The target was probable prefoldin subunit 6 from Neocopepoda.

Target sequence: MNAVEKLQKEFQESAEKLQTIQKDYSKALADRQTLDSQLNENRQVKEELDRAPKDCKIYKLIGPALVTQDLTEAKANVEKRIDYISGELKRKDDYLKALDKKQNEASEKMVEVQQKLQKMRSA

Starting nanobody, numbered sequentially rather than by an antibody scheme: QVQLQESGGGLVQPGGSLRLSCAASGTDYKMNVAGWYRQAPGKERELVASILGGVLIKYAESVEGRFTISRDNVKNTLYLQMNSLKPEDTAMYYCRDSSSGSWGQGTQVTVSS

The two are predicted to dock like this:
Amino acid sequence: MNAVEKLQKEFQESAEKLQTIQKDYSKALADRQTLDSQLNENRQVKEELDRAPKDCKIYKLIGPALVTQDLTEAKANVEKRIDYISGELKRKDDYLKALDKKQNEASEKMVEVQQKLQKMRSA
Amino acid sequence: QVQLQESGGGLVQPGGSLRLSCAASGTDYKMNVAGWYRQAPGKERELVASILGGVLIKYAESVEGRFTISRDNVKNTLYLQMNSLKPEDTAMYYCRDSSSGSWGQGTQVTVSS
């Protein structure tokens, strides 16, 4: 493989790597959006349960039936769900940061290879 | 800004039924945590019913078994089916979306002979 063919292969490999990173980034960002929406909803549920008057009846819909739900248990379950979603958001944010770093590295490598190819044409 | 519009109120005899609707506009989000409140003259606004996300529902004890709250996610509309209406149900009924904290303008329900 001559020097030009080697650089062209390196450029193609870096371009393919960048495409994979960009696809993974887009997926992770969409997943994060969903988690953030779920977190906001659960925080609103927690606030409404905290505001509930003592004479208010809480139900859980199970299939077609409404089943009485204990208020203290409902609050605890929402708190656990909030904690879980918050942890998942943290992990997604860390993952997105790692992908951003890899994207920058792949982009810099493509620029380097492109500049080497340009010099060989000028020479 | 979210705007909420209630409809379906009116004058009805005791034992009658009404169906209230609350349509949301000005946003593309869903009213996943939302409810109905009412205020009679000289009284404080009180909870009637609310939907709390997926499967949790709140009812005031005074309407339990008579009123049914529901939601149409496609139309982004909240409903209150009111059956076996009593004179003490007479009030201005308001829709509230918890996410935005927004209230509608209200729809009057009057139950009298």

Every structure and every gain or loss in binding described here was predicted by computation, and none was checked by experiment.

The first design carried Y59W in the binder's CDR2 and performed on a par with the starting nanobody in silico. Tryptophan, like tyrosine, made a backbone hydrogen bond to target K57 and rested against target Y59. The larger ring found no new partner on this strand, and the starting sequence remained the incumbent.

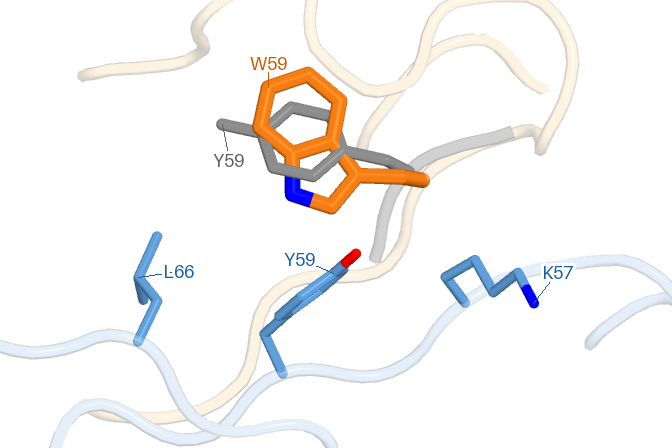
Binder Y59W beside target K57, Y59 and L66, with the old side chain gray, the new one orange and target residues blue. Only one of the repeated predictions is pictured each time, with dashes for its possible hydrogen bonds; only those that persist from model to model count as bonds in the text.

V55D in CDR2, combined with S99M in CDR3, outperformed the incumbent by a wide margin in silico. Aspartate preserved valine's contact with target K60 and its backbone hydrogen bond to target L61. Where serine had only grazed target Q44, methionine lay along N40, E41 and Q44 of the target helix. That added packing is a plausible source of the gain, although neither substitution was tested alone. Both were carried forward.

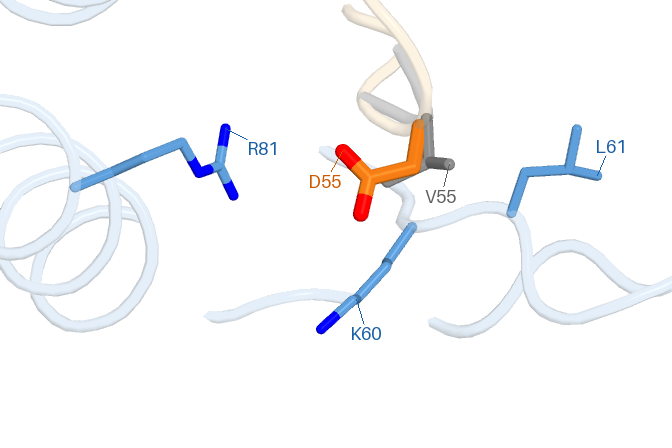
Binder V55D with target K60, L61 and R81.

Pairing L56A with Y59R left predicted binding about level. Alanine gave up most of leucine's contact with target K60, while arginine maintained the backbone bond to target K57 and the packing against target Y59. Nearby, binder K58 lost its packing with target C56 and I58, but binder L47 met target P53 and C56, and binder E61 formed a backbone bond to target D55. Gains and losses may have cancelled, and the incumbent stayed.

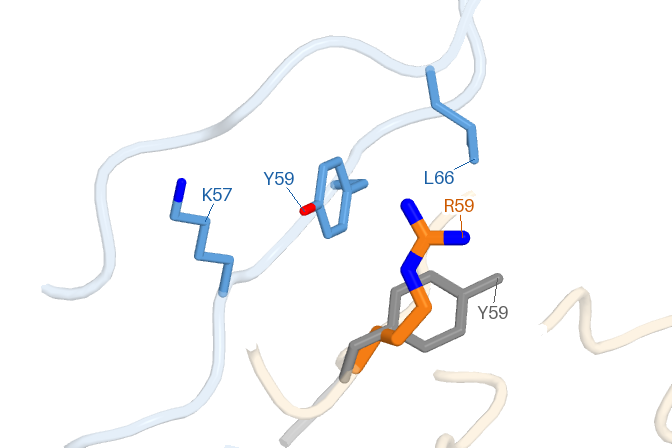
Binder Y59R with target K57, Y59 and L66.

The single CDR3 substitution S98A also matched the incumbent in silico and was not adopted. Removing the hydroxyl cost a hydrogen bond to target E48, but alanine still touched that residue and now met target Q44. The bond appeared dispensable, or replaceable by a little packing.

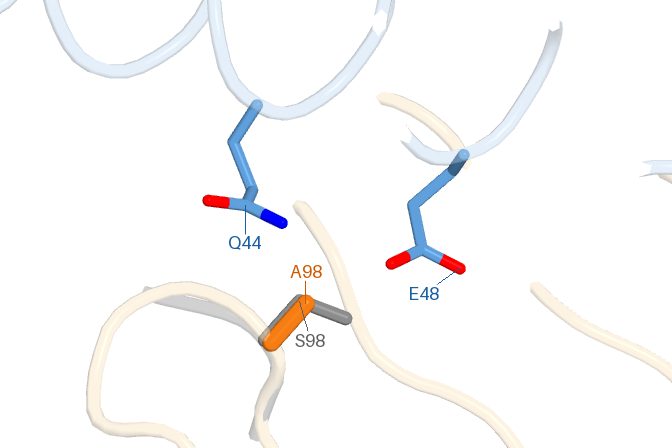
Binder S98A with target Q44 and E48.

With N32T in CDR1, the computed outcome was essentially unchanged. Threonine reproduced both the hydrogen bond and the packing that asparagine had made with target E41, suggesting that either small polar side chain could serve this glutamate. The incumbent kept its asparagine.

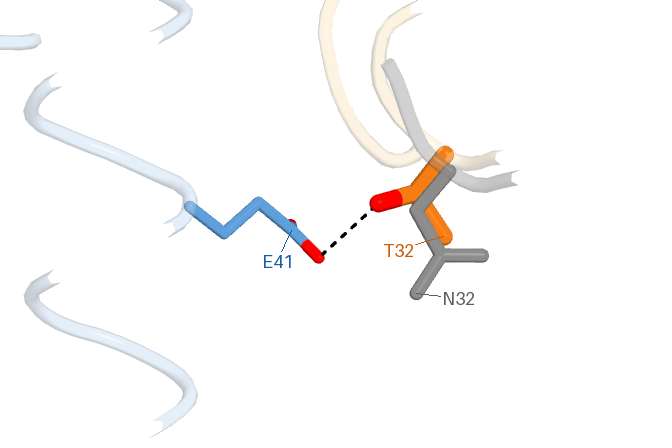
Binder N32T with target E41.

A design bearing G53M and S98M underperformed in silico and was set aside. Binder M53 packed against target E41 and V45, which glycine had scarcely reached, and M98 contacted target Q44 and E48 without serine's hydrogen bond. However, binder K58 and R96 both lost their salt bridges to target E48, and binder D55 lost its packing with target K60. The added bulk may have disturbed more than it contributed.

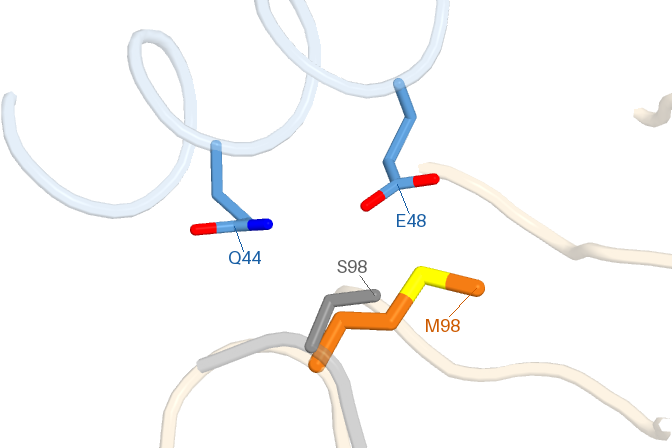
Binder S98M with target Q44 and E48.

G54S together with R96D likewise underperformed the incumbent in the predictions. Binder R96 had formed a salt bridge with target E48, despite lying near the positive target R51; neither D96 nor S54 held a steady contact. Binder S98 also lost its hydrogen bond to E48, and M99 its contact with target N40. New contacts, including a salt bridge from binder D55 to target R81, did not compensate. Reversing the charge opposite a glutamate was the likelier liability, and neither substitution was kept.

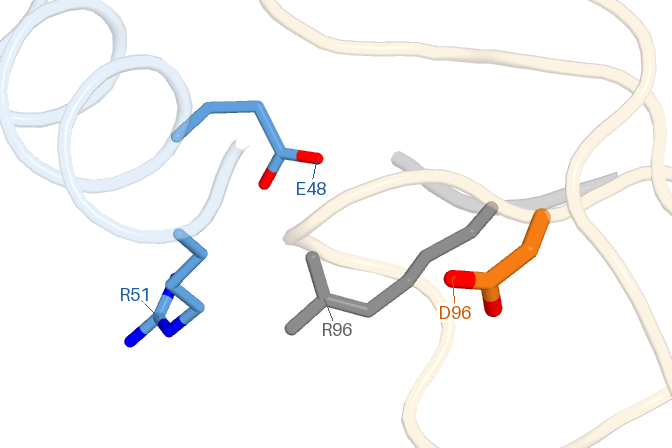
Binder R96D with target E48 and R51.

The combination of V33A, Y59H and S98G underperformed severely in silico. In the incumbent, binder V33 had leaned on target Q44, binder Y59 on target Y59, and binder S98 had bonded to target E48. Shrinking all three side chains may have weakened the helix and strand contacts together, but the complex could not be modelled reliably enough to tell. The design was dropped.

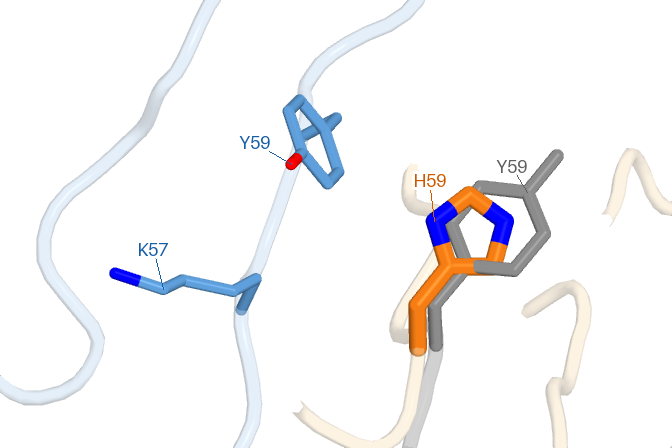
Binder Y59H with target K57 and Y59.

L52A, G54P and D55T, all in CDR2, together fell far below the incumbent in silico and were discarded. No dependable binding geometry emerged, leaving only the old contacts as evidence. Binder L52 had nestled against target V45, E48 and L49, a largely hydrophobic helical patch that alanine would cover poorly. The other substitutions might also have disturbed the backbone bond between binder position 55 and target L61.

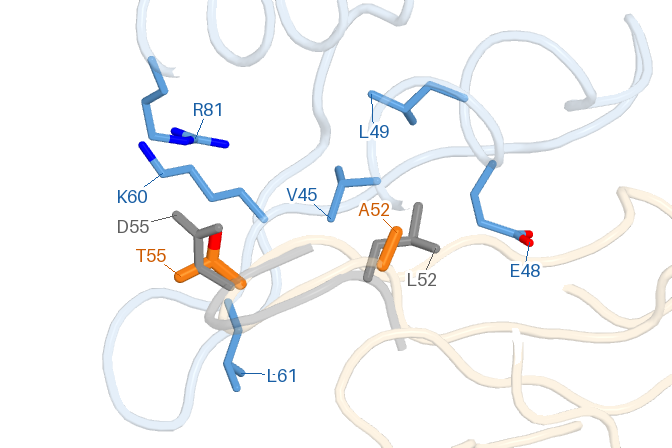
Binder D55T and L52A with target V45, E48, L49, K60, L61 and R81.

The next design joined G54P, L56I and S98A, and it outperformed the incumbent in silico. Proline only brushed the target, isoleucine packed against target L49 where leucine had met K60, and alanine contacted target Q44 and E48. Binder D55 exchanged its K60 contact for a salt bridge with target R81, and binder I57 reached target L66, although binder K58 lost its salt bridge to E48. Since S98A alone had been neutral, a resettling of CDR2 seemed the likelier cause. All three substitutions entered the incumbent.

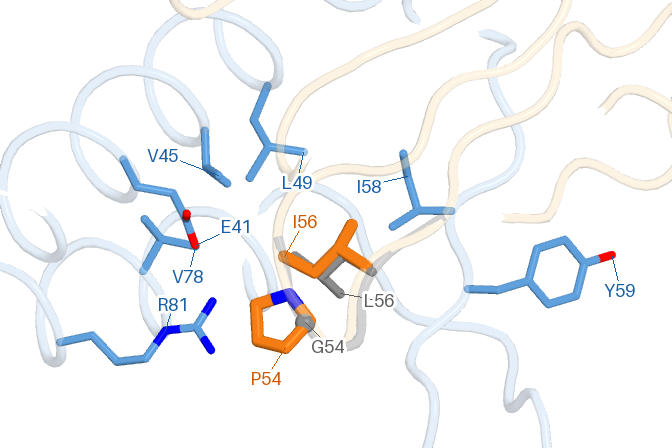
Binder L56I and G54P with target E41, V45, L49, I58, Y59, V78 and R81.

Adding G53D and A98P produced a design that greatly underperformed in silico and was not retained. Its placement on the target was uncertain. Binder G53 had lain close to target E41 and V45, where aspartate could bring both crowding and charge repulsion. Proline, which restricts the backbone, might separately have distorted CDR3 where alanine had met target Q44 and E48.

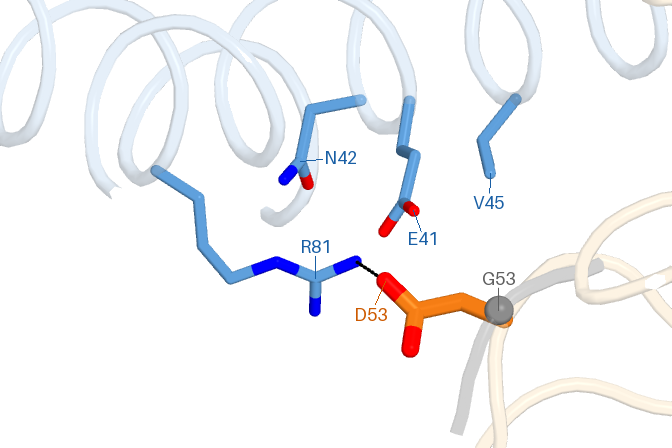
Binder G53D with target E41, N42, V45 and R81.

G53L, R96E and A98M also brought a large predicted loss, with no trustworthy model of the complex. Glutamate put a negative charge where binder R96 had paired with target E48, while leucine and methionine enlarged two small residues facing the same helix. Both features echoed earlier underperforming designs, though their shares could not be separated. The incumbent stood.

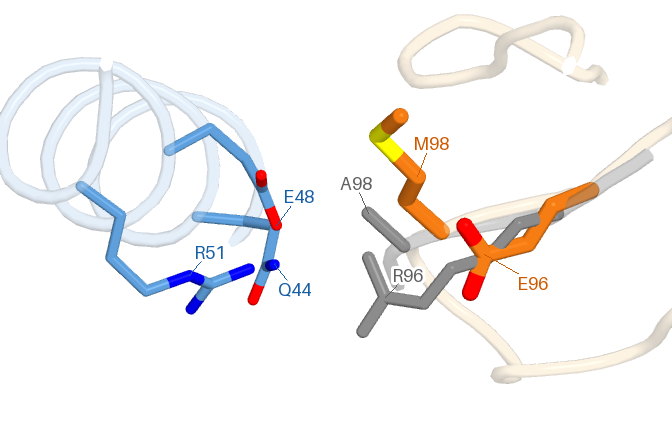
Binder A98M and R96E with target Q44, E48 and R51.

When L52H was combined with Y59F, the design underperformed in silico and was rejected. Phenylalanine retained the backbone bond to target K57 and the packing with target Y59. Histidine still touched target V45 and E48 but no longer reached L49. This pointed tentatively to position 52, where a polar ring would suit the aliphatic patch less well than leucine.

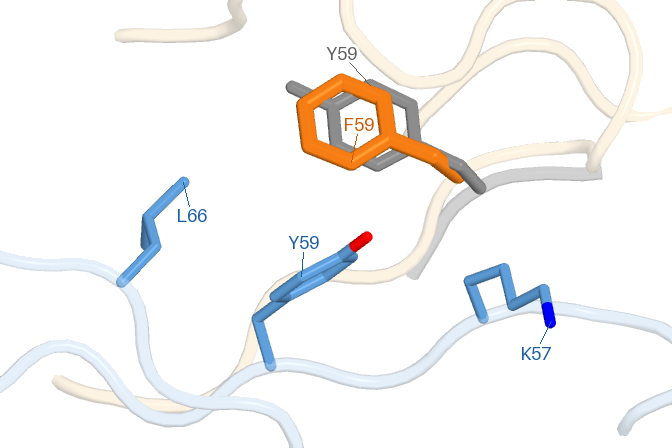
Binder Y59F with target K57, Y59 and L66.

The pair L52F and I57V underperformed by a wide computed margin, leaving the incumbent in place. The new contacts could not be established with confidence. Phenylalanine may have been too bulky for leucine's place against target V45, E48 and L49, which would mean that shape mattered as well as hydrophobicity. Valine also shortened binder I57, which had touched target L66 while its backbone bonded to target Y59.

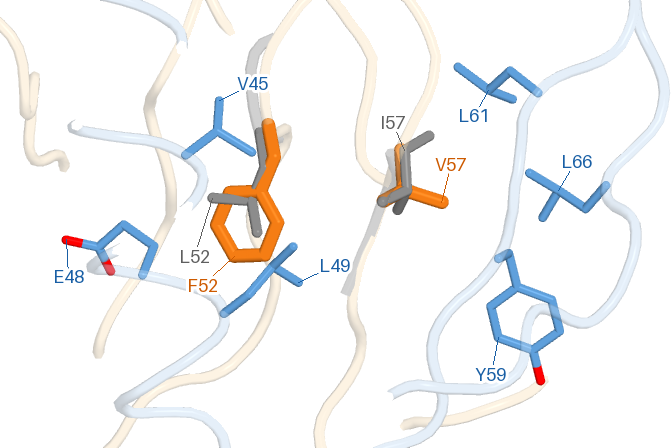
Binder I57V and L52F with target V45, E48, L49, Y59, L61 and L66.

On its own, K58I in CDR2 outperformed the incumbent in silico and was adopted. Lysine had donated a hydrogen bond to the backbone of target E48 and lain against target C56 and I58; isoleucine kept only the contact with target I58. The contacts alone therefore did not explain the gain. A β-branched, nonpolar residue may have favored the strand conformation, or avoided the cost of partly burying a charge.

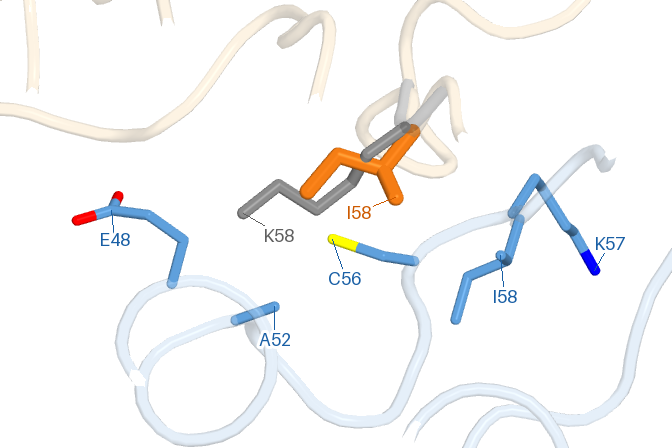
Binder K58I with target E48, A52, C56, K57 and I58.

A design with D28T, N32T and P54A drew level with the incumbent in silico and did not replace it. Binder position 28 had no steady contact before or after, T32 preserved the hydrogen bond to target E41, and A54, like proline, merely skirted target E41 and L61. The proline ring thus seemed inessential in this setting.

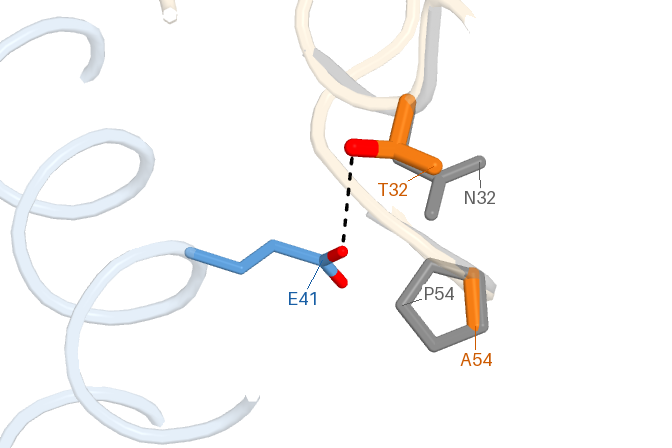
Binder N32T and P54A with target E41.

The best design overall carried G54P, V55D, L56I, K58I, S98A and S99M. It far outperformed the starting nanobody in silico, and its interface was predicted with confidence.

Final sequence: QVQLQESGGGLVQPGGSLRLSCAASGTDYKMNVAGWYRQAPGKERELVASILGPDIIIYAESVEGRFTISRDNVKNTLYLQMNSLKPEDTAMYYCRDAMSGSWGQGTQVTVSS

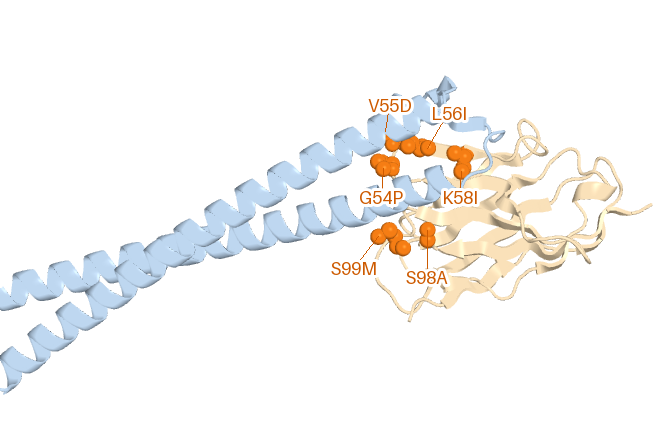
The whole final complex, with the target pale blue, the binder pale orange and side chains that differ from the start as orange spheres.

Taken together, the predictions favored a binder that paired with the target's strand while covering the neighboring helix. Binder positions 55, 57 and 59 made backbone hydrogen bonds to target L61, Y59 and K57, respectively. Along this stretch, the favored design had aspartate at 55 opposite target R81, isoleucine at 57 against target L66, and isoleucine rather than lysine at 58 against target I58, the only gain traced to a single substitution. Binder position 59 appeared tolerant, since tryptophan and arginine kept its contacts in designs that held level. Framework E64 of the binder added a hydrogen bond to target Y59.

On the helix, the predictions favored leucine at binder position 52 against target V45, E48 and L49, and methionine at 99 across target N40, E41 and Q44. These were supported by arginine at 96 for target E48, valine at 33 for target Q44, a small hydrogen-bonding residue at 32 for target E41, and alanine or serine at 98. Designs underperformed whenever they replaced binder L52 or G53, made position 96 acidic, or put methionine or proline at 98, as did the one that trimmed positions 33, 59 and 98 at once. Each of those changes came with others, so they are best avoided as likely liabilities whose individual costs remain unknown.